The target is a cupin from Rhizobiaceae.

Target sequence: MASESQSIVLGPDGGRRYDMGAIQAVFKADGPETQGRFSISEWWVEARHEGPGAHKHDDNDEIFYVIEGAASILVGDAWHQMAKGSICVIPRGTMHDFRNASTSRMGLLNVFVGGPFEEMMPAIVDWYCDNPAKRLD

Starting antibody Fv, numbered sequentially along each chain: VH: EVQLQQSGAELVRAGSSVKMSCKASGYTFTDYNINWVKQRPGQGLEWIGYIKPENDKTKYNEKFKGKTTLTVDKSSSTAYMQLRSLTSEDSAVYFCARLEDEYPYRRLDYWGQGTTLTVSS VL: DIQMTQTTSSLSASLGDRVTISCRASQDVLRLLNWYQQKPDGTVSLLIYYASTLASGVPSRFSGSGSGTDYSLTISNLEQEDIATYFCQQDYIKPSTFGGGTKLEIK

Here is the predicted structure of the unmutated complex.
């Protein structure tokens, strides 16, 4: 018997929340809910803070969409300044990072394609405990 | 190049304390956490905890809280581990190791040679 | 705590053999798993991190594989210098934990 994907409808306060200090995440769709195809999360960064540092994912593409404020996103070797409503698609194997160089809070929608990103969150939260997000000045 | 040089073997009485050292060279000491690992003879490895030299932040395996104190001296690029209230269960080889903390792939990329601790009754 | 199990505590093999060492986690560790080599003199070095990435300077005869709860280290074309004890380590959830080790001897 084939299983079906379930519909997901959440209000703005819905989701699973992770607190990493100056960075907070809210997961709206987890891998088990999408049969492992993707996960959807919001990433909120306080003004004037760096992200995790340049990194890549060998097996997953990522999509970032700016839902609030303005973002700086590293794609490959170049930083892109992204106003609210901007999107970038980051193919697997591509170095990337994000940061909030502005004076207001930044919000990003993330789609992690090809897997359950939420399973990484225990390790990511623990990493930020050891490596608090740095201010840009 | 990167080296972690540990202090020599220790023979101490039960009930006392010991402090062993781990001197780092060949890299910027404050850029990496120093982890400590216990190995009893013929046994596996146990993670004790780490210290972040930049700000003295520590994290301990709960099993070793109360037994262990980790400190650093930035001026000499040296990490220290103190063990207190020693018993025969503390007899082991103790390693320091440098943590490469590339997000999110953590690993102990360089290890000291180990310090053998023998606790006598 | 996540328990790491290496069910084989020792094994013997001949020079030139292909050897596989297994490691099982009590839960999914998301490939956040490392392999270390401890030589008979006690010297420990990193071999593999993130399940399959070779550390700098490690010979290509070493390889790692696995996902979920089941991981392995493979040594192809075994050499005398590979006499050692091999440990897996998960660093997904603290406390970081190690397998019990697998001692490899040349017969």
């Amino acid at each position: 018997m084939a299983s079906e994907s379930q519909s997901i409808v959440l209000g703005p306060d819905g989701g699973r929340r992770y607190d990493m200090g100056a960075i907070q995440a809210v997961f709206k769709a987890d891998g088990p809910e999408t049969q492992g195809r993707f996960s959807i999360s919001e990433w909120w960064v306080e003004a004037r803070h760096e992200g995790p540092g340049a990194h890549k994912h060998d097996d997953n593409d990522e999509i970032f969409y700016v839902i609030e404020g303005a973002a700086s996103i590293l794609v490959g070797d170049a930083w892109h300044q992204m106003a609210k409503g901007s999107i970038c698609v980051i193919p697997r194997g591509t170095m990337h990072d994000f940061r909030n160089a502005s004076t207001s809070r930044m919000g990003l929608l993330n789609v992690f394609v090809g897997g359950p990103f939420e399973e990484m969150m225990p390790a990511i939260v623990d990493w930020y405990c050891d490596n608090p997000a740095k201010r840009l000045d | 190049e990167v080296q972690l040089q540990q202090s020599g073997a220790e023979l101490v009485r039960a009930g006392s304390s010991v402090k062993m050292s781990c001197k780092a060279s060949g890299y910027t000491f404050t850029d990496y956490n120093i982890n400590w690992v216990k190995q009893r003879p013929g046994q596996g490895l146990e993670w004790i905890g780490y210290i972040k030299p930049e700000n003295d932040k520590t994290k301990y395996n709960e099993k070793f809280k109360g037994k262990t104190t980790l400190t650093v001296d930035k001026s000499s690029s040296t990490a220290y581990m103190q063990l207190r209230s020693l018993t025969s269960e503390d007899s082991a080889v103790y390693f320091c190791a440098r943590l490469e903390d590339e997000y999110p792939y953590r690993r102990l990329d360089y290890w000291g040679q180990g310090t053998t601790l023998t606790v006598s009754s | 705590d996540i328990q790491m199990t290496q069910t084989t505590s020792s094994l013997s093999a001949s020079l030139g053999d292909r050897v596989t060492i297994s490691c099982r986690a009590s839960q999914d560790v998301l490939r956040l798993l490392n392999w270390y080599q401890q030589k008979p003199d006690g010297t420990v070095s990193l071999l593999i991190y993130y399940a399959s990435t070779l550390a700098s300077g490690v010979p290509s005869r070493f390889s790692g594989s696995g996902s979920g709860t089941d991981y392995s280290l493979t040594i192809s074309n075994l050499e005398q210098e590979d006499i050692a004890t091999y440990f897996c380590q998960q660093d997904y959830i603290k406390p970081s934990t190690f397998g019990g080790g697998t001692k490899l001897e040349i017969k």

All structures and binding effects here are model predictions, and experiments might show something different.

Does VH Y105→L/R106→P reduce binding? In CDR-H3, Y105 grazes target K56, while R106 forms salt bridges with target D126 and D130 and rests against W127.

Prediction: Yes, sharply, so the starting design remains the reference. The complex can no longer be modelled with confidence. Proline removes a charge and constrains the backbone, which may distort the loop, though either mutation could be responsible.

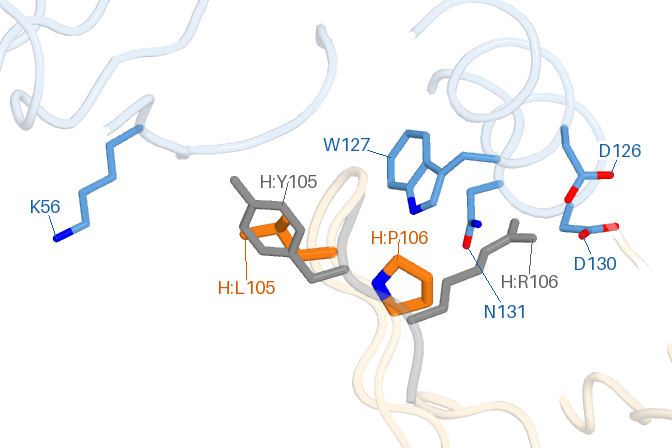
VH Y105→L/R106→P near target K56, D126, W127 and D130, with old side chains gray, new ones orange and target residues blue. Throughout, dashed lines are the polar contacts of just the one model drawn; the text counts only contacts that most of the models share.

Would dropping VL L32→I from the panel mean missing a better binder? This CDR-L1 leucine lightly touches target M120 and A123.

Prediction: No, drop it; binding declines steeply. No reliable binding pose emerges. Such light contacts do not explain the loss, but the loop may depend on leucine's particular shape.

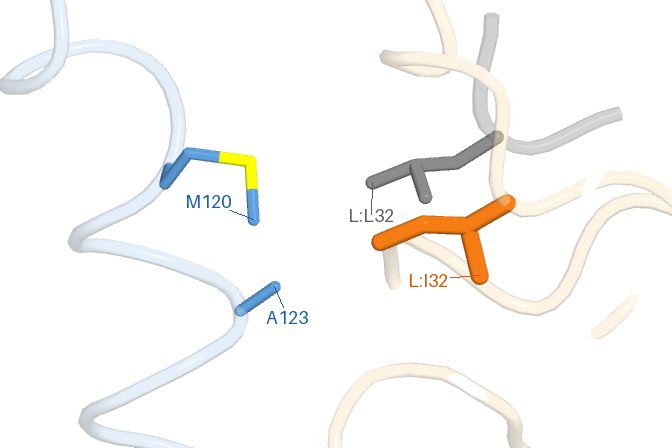
VL L32→I beside target M120 and A123.

What consequence does VH Y103→I/P104→L have for binding? In CDR-H3, Y103 lies against target P52, H55, I124 and W127, and P104 against M120.

Prediction: Binding becomes stronger, and this design becomes the reference. I103 keeps all of tyrosine's partners, while L104 reaches target I124 as well as M120. Together, the aliphatic side chains probably fit this largely nonpolar patch better.

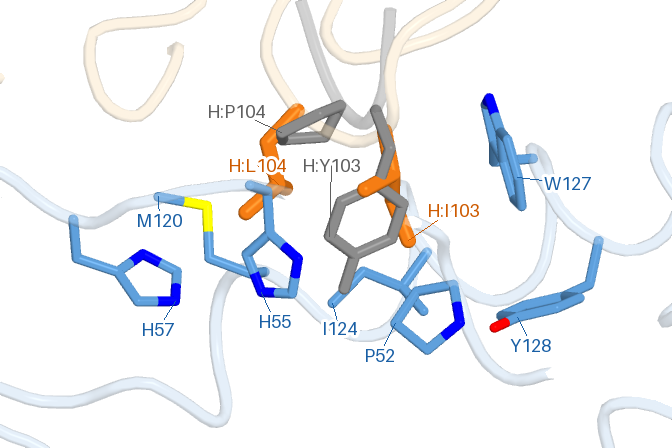
VH Y103→I/P104→L with target P52, H55, M120, I124 and W127.

Would VH R106→K with VL L33→V help or hurt? In the reference, R106 pairs with target D126, and L33 in CDR-L1 has no lasting target contact.

Prediction: Neither, really, so the reference stays. K106 only brushes target W127, and V33 makes no steady contact. The lost salt bridge may be worth little, unless the VL mutation compensates.

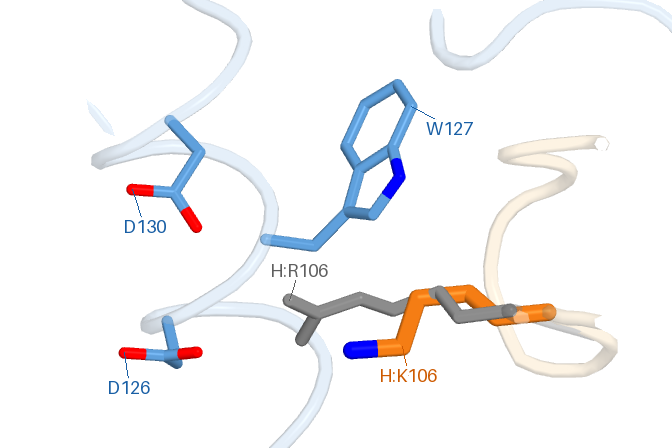
VH R106→K near target D126, W127 and D130.

Is VH Y105→H a help, a hindrance or neither? The tyrosine now lies against target K56 and hydrogen-bonds to its backbone.

Prediction: A help, and it is carried forward. H105 still rests on K56 but lacks the hydrogen bond, so the contacts do not explain the gain. A smaller polar ring may simply sit more easily beside this target loop.

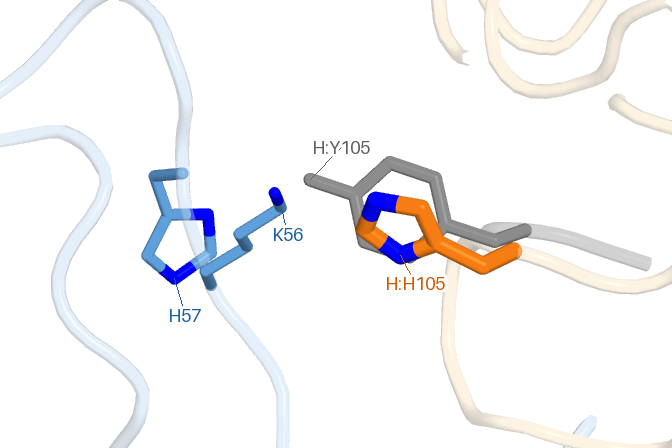
VH Y105→H beside target K56 and H57.

Does VH Y50→L hurt binding? This CDR-H2 tyrosine presses against target D130 and hydrogen-bonds to it.

Prediction: Yes, it hurts, and tyrosine stays. L50 makes no steady target contact. VH K59 moves against D130, while VL Y50 loses touch with target D58. The likely cost is that leucine has neither the reach nor the hydroxyl to engage the carboxylate.

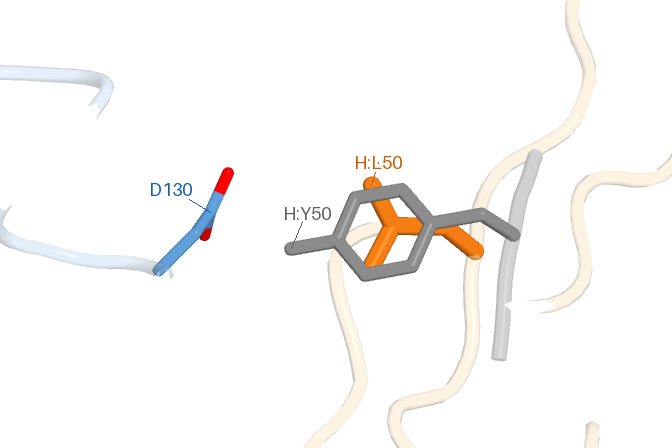
VH Y50→L near target D130.

Does VH K52→R with VL L30→S reduce binding? K52 in CDR-H2 hydrogen-bonds to the backbone of target D130, and L30 in CDR-L1 covers target E119 and M120.

Prediction: No, binding holds, and the reference is unchanged. R52 only skims target N131, and S30 keeps M120 alone. VH I103 loses target P52 and H55, but VL Y92 and I93 pick up P122, which may offset the losses.

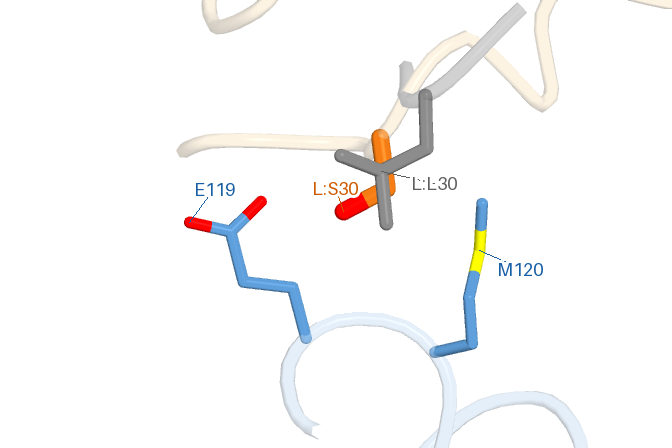
VL L30→S beside target E119 and M120.

Would leaving out VH K59→T with VL T53→K mean missing a better binder? K59 in CDR-H2 forms a salt bridge with target D130, and T53 in CDR-L2 just reaches target D58.

Prediction: No, it binds about the same, so neither mutation is kept. T59 retains only a faint contact with D130, while K53 pairs with D58. One salt bridge replaces another, and their effects may cancel.

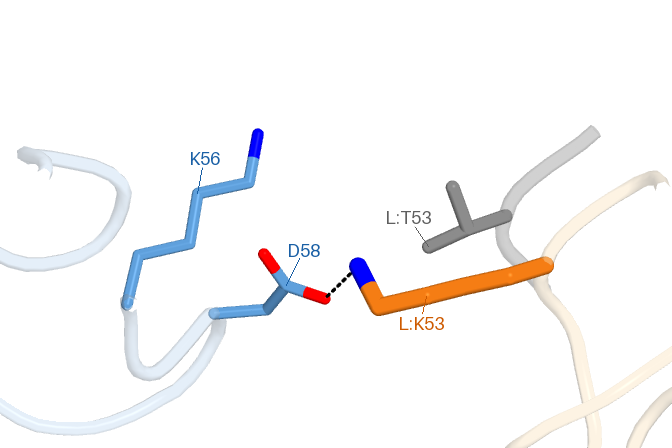
VL T53→K near target K56 and D58.

How does VH I103→R/L104→F affect binding? I103 nestles against target P52, H55, I124 and W127, and L104 against M120 and I124.

Prediction: Binding becomes much weaker, and the reference stands. R103 hydrogen-bonds to the backbone of target P52 and touches G53 and H55, but abandons I124 and W127. F104 contacts those two and gives up M120. Added charge and bulk probably spoil the nonpolar fit, though their shares cannot be separated.

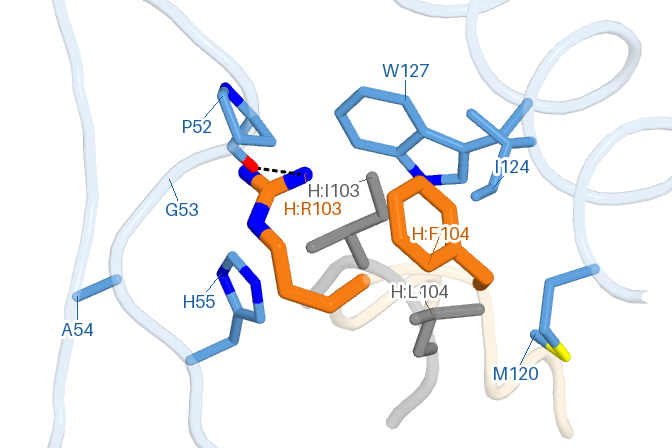
VH I103→R/L104→F with target P52, G53, H55, M120, I124 and W127.

Would VH K52→L with VL R31→H help or hurt? K52 donates a hydrogen bond to the backbone of target D130, and R31 in CDR-L1 forms a salt bridge with target D59.

Prediction: It hurts, so both are set aside. L52 touches D130 without the hydrogen bond, and H31 hardly reaches D59. VL K94 also loses its salt bridge to D130. Removing positive charge from opposite two acidic sites is a plausible cause.

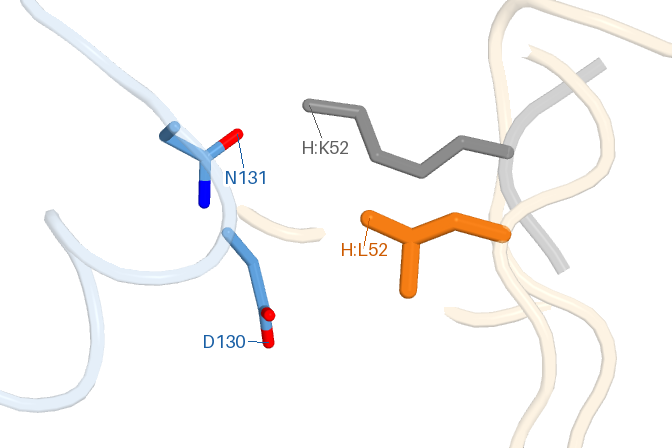
VH K52→L near target D130 and N131.

What is the verdict on VH K52→S/L104→Q: help, hindrance or neither? K52 bonds to the backbone of target D130, while L104 sits against target M120 and I124.

Prediction: A major hindrance, and the reference stays. S52 has no steady contact, Q104 keeps only M120, and VH I103 slips off target H55. A polar amide likely suits the hydrophobic patch poorly, and losing the lysine may add to the cost.

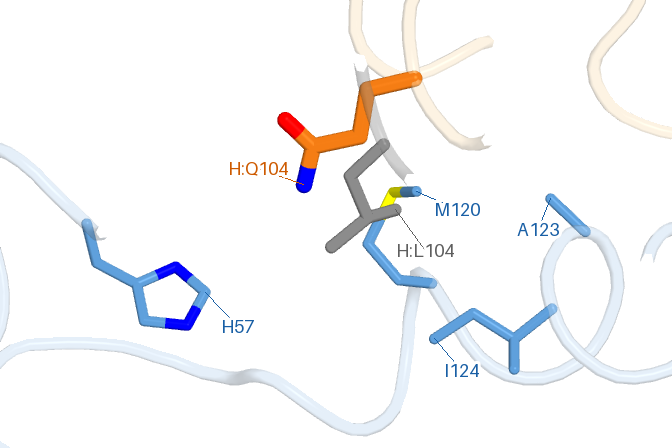
VH L104→Q near target M120, A123 and I124.

Does VH N33→S/R106→K hurt binding? N33 in CDR-H1 has no stable target contact, while R106 in this reference pairs with target D126 and D130 and leans on W127.

Prediction: No, it helps, giving a new reference. S33 makes no steady contact either, K106 keeps only W127, and VH H105 gains a hydrogen bond to target D58. CDR-H3 may be settling differently. The earlier design with K106 was neutral, but its background and partner mutation differed, so neither mutation can take sole credit.

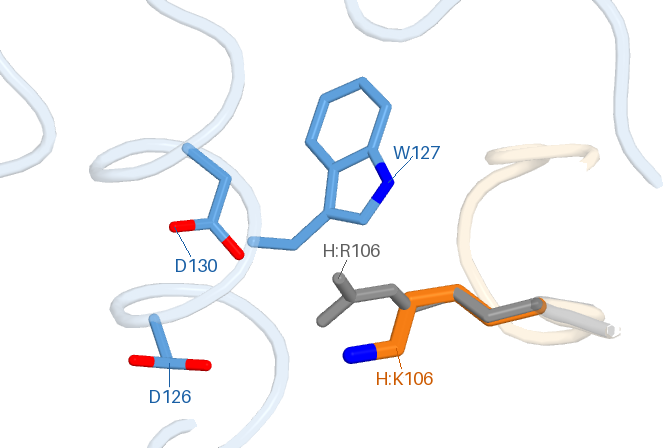
VH R106→K with target D126, W127 and D130.

Does VL K94→M reduce binding? This CDR-L3 lysine forms salt bridges with target D126 and D130.

Prediction: Yes, greatly, so lysine stays. M94 loses steady contact with the target. VH K59 and K57 pair with D126 and D130, respectively, but VH contacts with target D58, W127 and N131 are lost. Methionine is similar in size but neutral, which suggests that a positive charge at this exact spot anchors the interface.

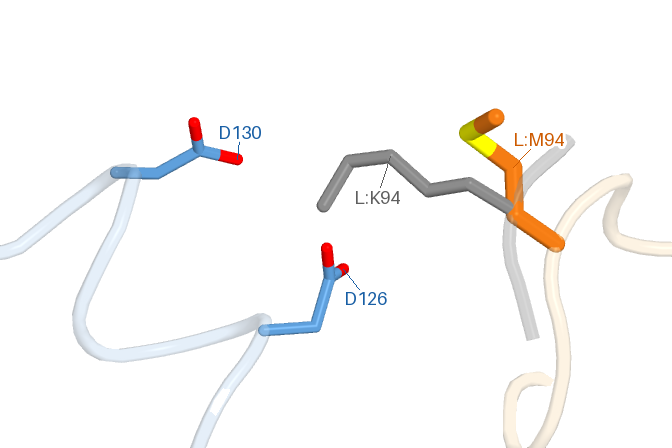
VL K94→M near target D126 and D130.

Would discarding VL V29→I/L32→F mean missing a better binder? In CDR-L1, V29 makes no regular target contact, and L32 grazes target A123.

Prediction: No, discard it; binding declines. I29 remains out of steady contact, while F32 presses on target M120 and A123. The added contact does not explain the decline. Larger side chains may crowd the loop, consistent with position 32 needing leucine's shape.

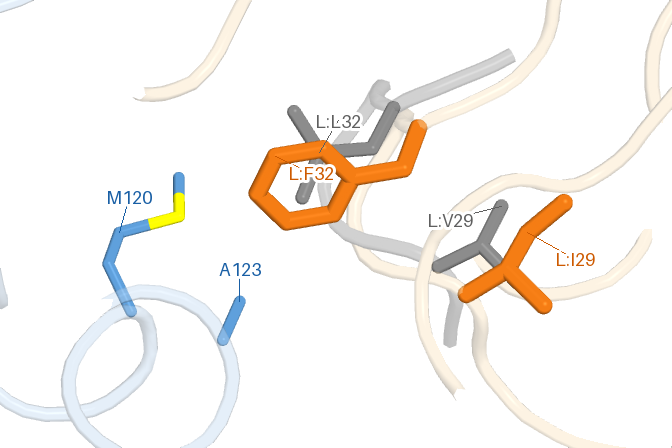
VL V29→I/L32→F near target M120 and A123.

What does VH L104→V with VL Y50→G do to binding? L104 now contacts target F117, M120 and I124. VL Y50, in CDR-L2, lies against target D58 and M120 and hydrogen-bonds to D59.

Prediction: Binding becomes weaker, and the reference is retained. V104 reaches only M120, G50 has no steady contact, and VH H105 loses its bond to D58. Shrinking both side chains probably leaves gaps in the interface.

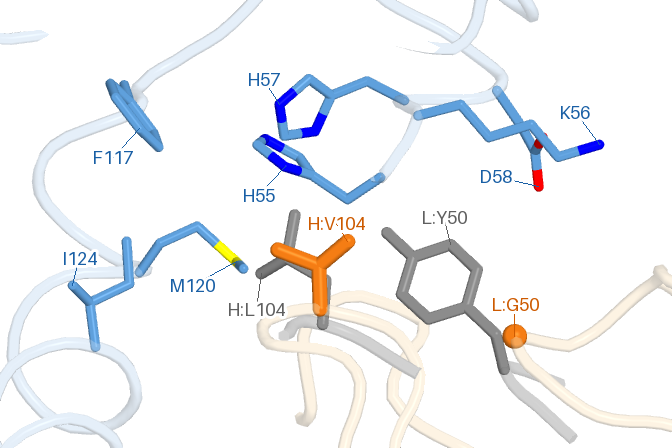
VH L104→V and VL Y50→G with target D58, F117, M120 and I124.

Would VH Y50→N with VL Y92→R help or hurt? VH Y50 touches and hydrogen-bonds to target D130, and Y92 in CDR-L3 rests on target A123.

Prediction: It hurts, so both tyrosines stay. N50 makes no lasting contact, and R92 only brushes target E119 and A123. Among other shifts, VH L104 loses target M120 and VH H105 loses its bond to D58. Like leucine, asparagine seems too short at VH 50, although the VL mutation may contribute.

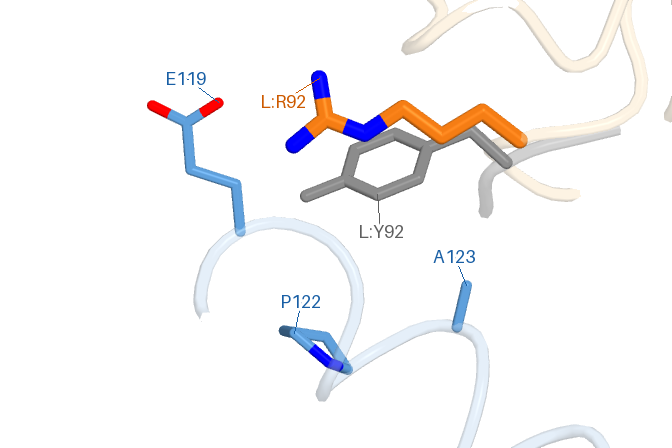
VL Y92→R near target E119, P122 and A123.

Is VH N55→D with VL T53→N/I93→V a help, a hindrance or neither? These residues lie in CDR-H2, CDR-L2 and CDR-L3, respectively, and none has a steady target contact in the reference.

Prediction: A help, and all three are carried forward. N53 hydrogen-bonds to target D58, while VH D55 and VL V93 still make no steady contact. VH K52 loses a hydrogen bond to target N131. The new bond from amide to carboxylate could explain the gain, but no design isolates it.

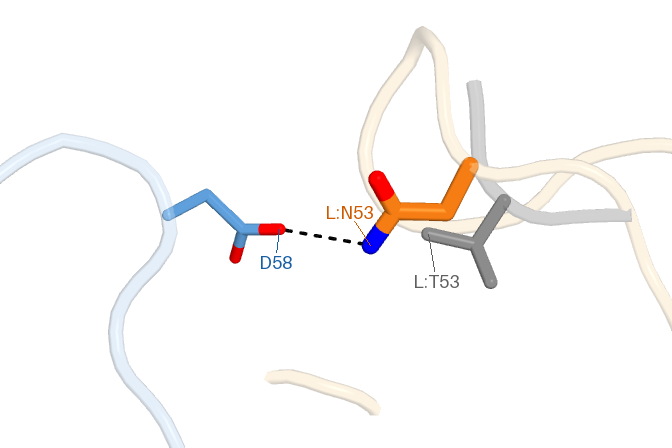
VL T53→N beside target D58.

This last design is the best overall. It carries VH N33→S/N55→D/Y103→I/P104→L/Y105→H/R106→K and VL T53→N/I93→V, and is predicted to bind far better than the starting design, with a confidently modelled interface.

Final sequence: VH: EVQLQQSGAELVRAGSSVKMSCKASGYTFTDYSINWVKQRPGQGLEWIGYIKPEDDKTKYNEKFKGKTTLTVDKSSSTAYMQLRSLTSEDSAVYFCARLEDEILHKRLDYWGQGTTLTVSS VL: DIQMTQTTSSLSASLGDRVTISCRASQDVLRLLNWYQQKPDGTVSLLIYYASNLASGVPSRFSGSGSGTDYSLTISNLEQEDIATYFCQQDYVKPSTFGGGTKLEIK

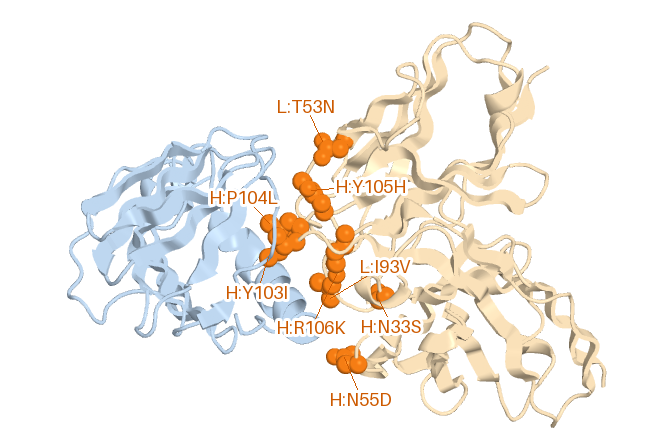
The whole final complex, with the target pale blue, the binder pale orange and side chains that differ from the start as orange spheres.

The predictions favor a binder that covers the target's nonpolar patch and supplies polar partners to the acidic residues on either side. On the patch, they favor aliphatic side chains of moderate size: VH I103 against target P52, H55, I124 and W127, and VH L104 against target F117, M120 and I124. Designs that put charged, polar, bulkier or shorter residues here fare worse, though always with more than one mutation.

At target D126 and D130, the clearest preferences are a positive charge at VL K94 and the long, hydrogen-bonding side chain of VH Y50. VH K52 adds a bond to the target backbone, and VH D101 and K106 engage target W127. Some salt bridges appear dispensable, including those of VH R106 and K59.

At the target loop from K56 to D59, the predictions favor the compact polar ring of VH H105, hydrogen-bond donors at VL Y50 and N53, and a positive charge at VL R31. They argue against neutralizing VL K94, shortening either Y50, or replacing VL L32 despite its light contact. Proline at VH 106 also warrants caution, although it appears only alongside another mutation.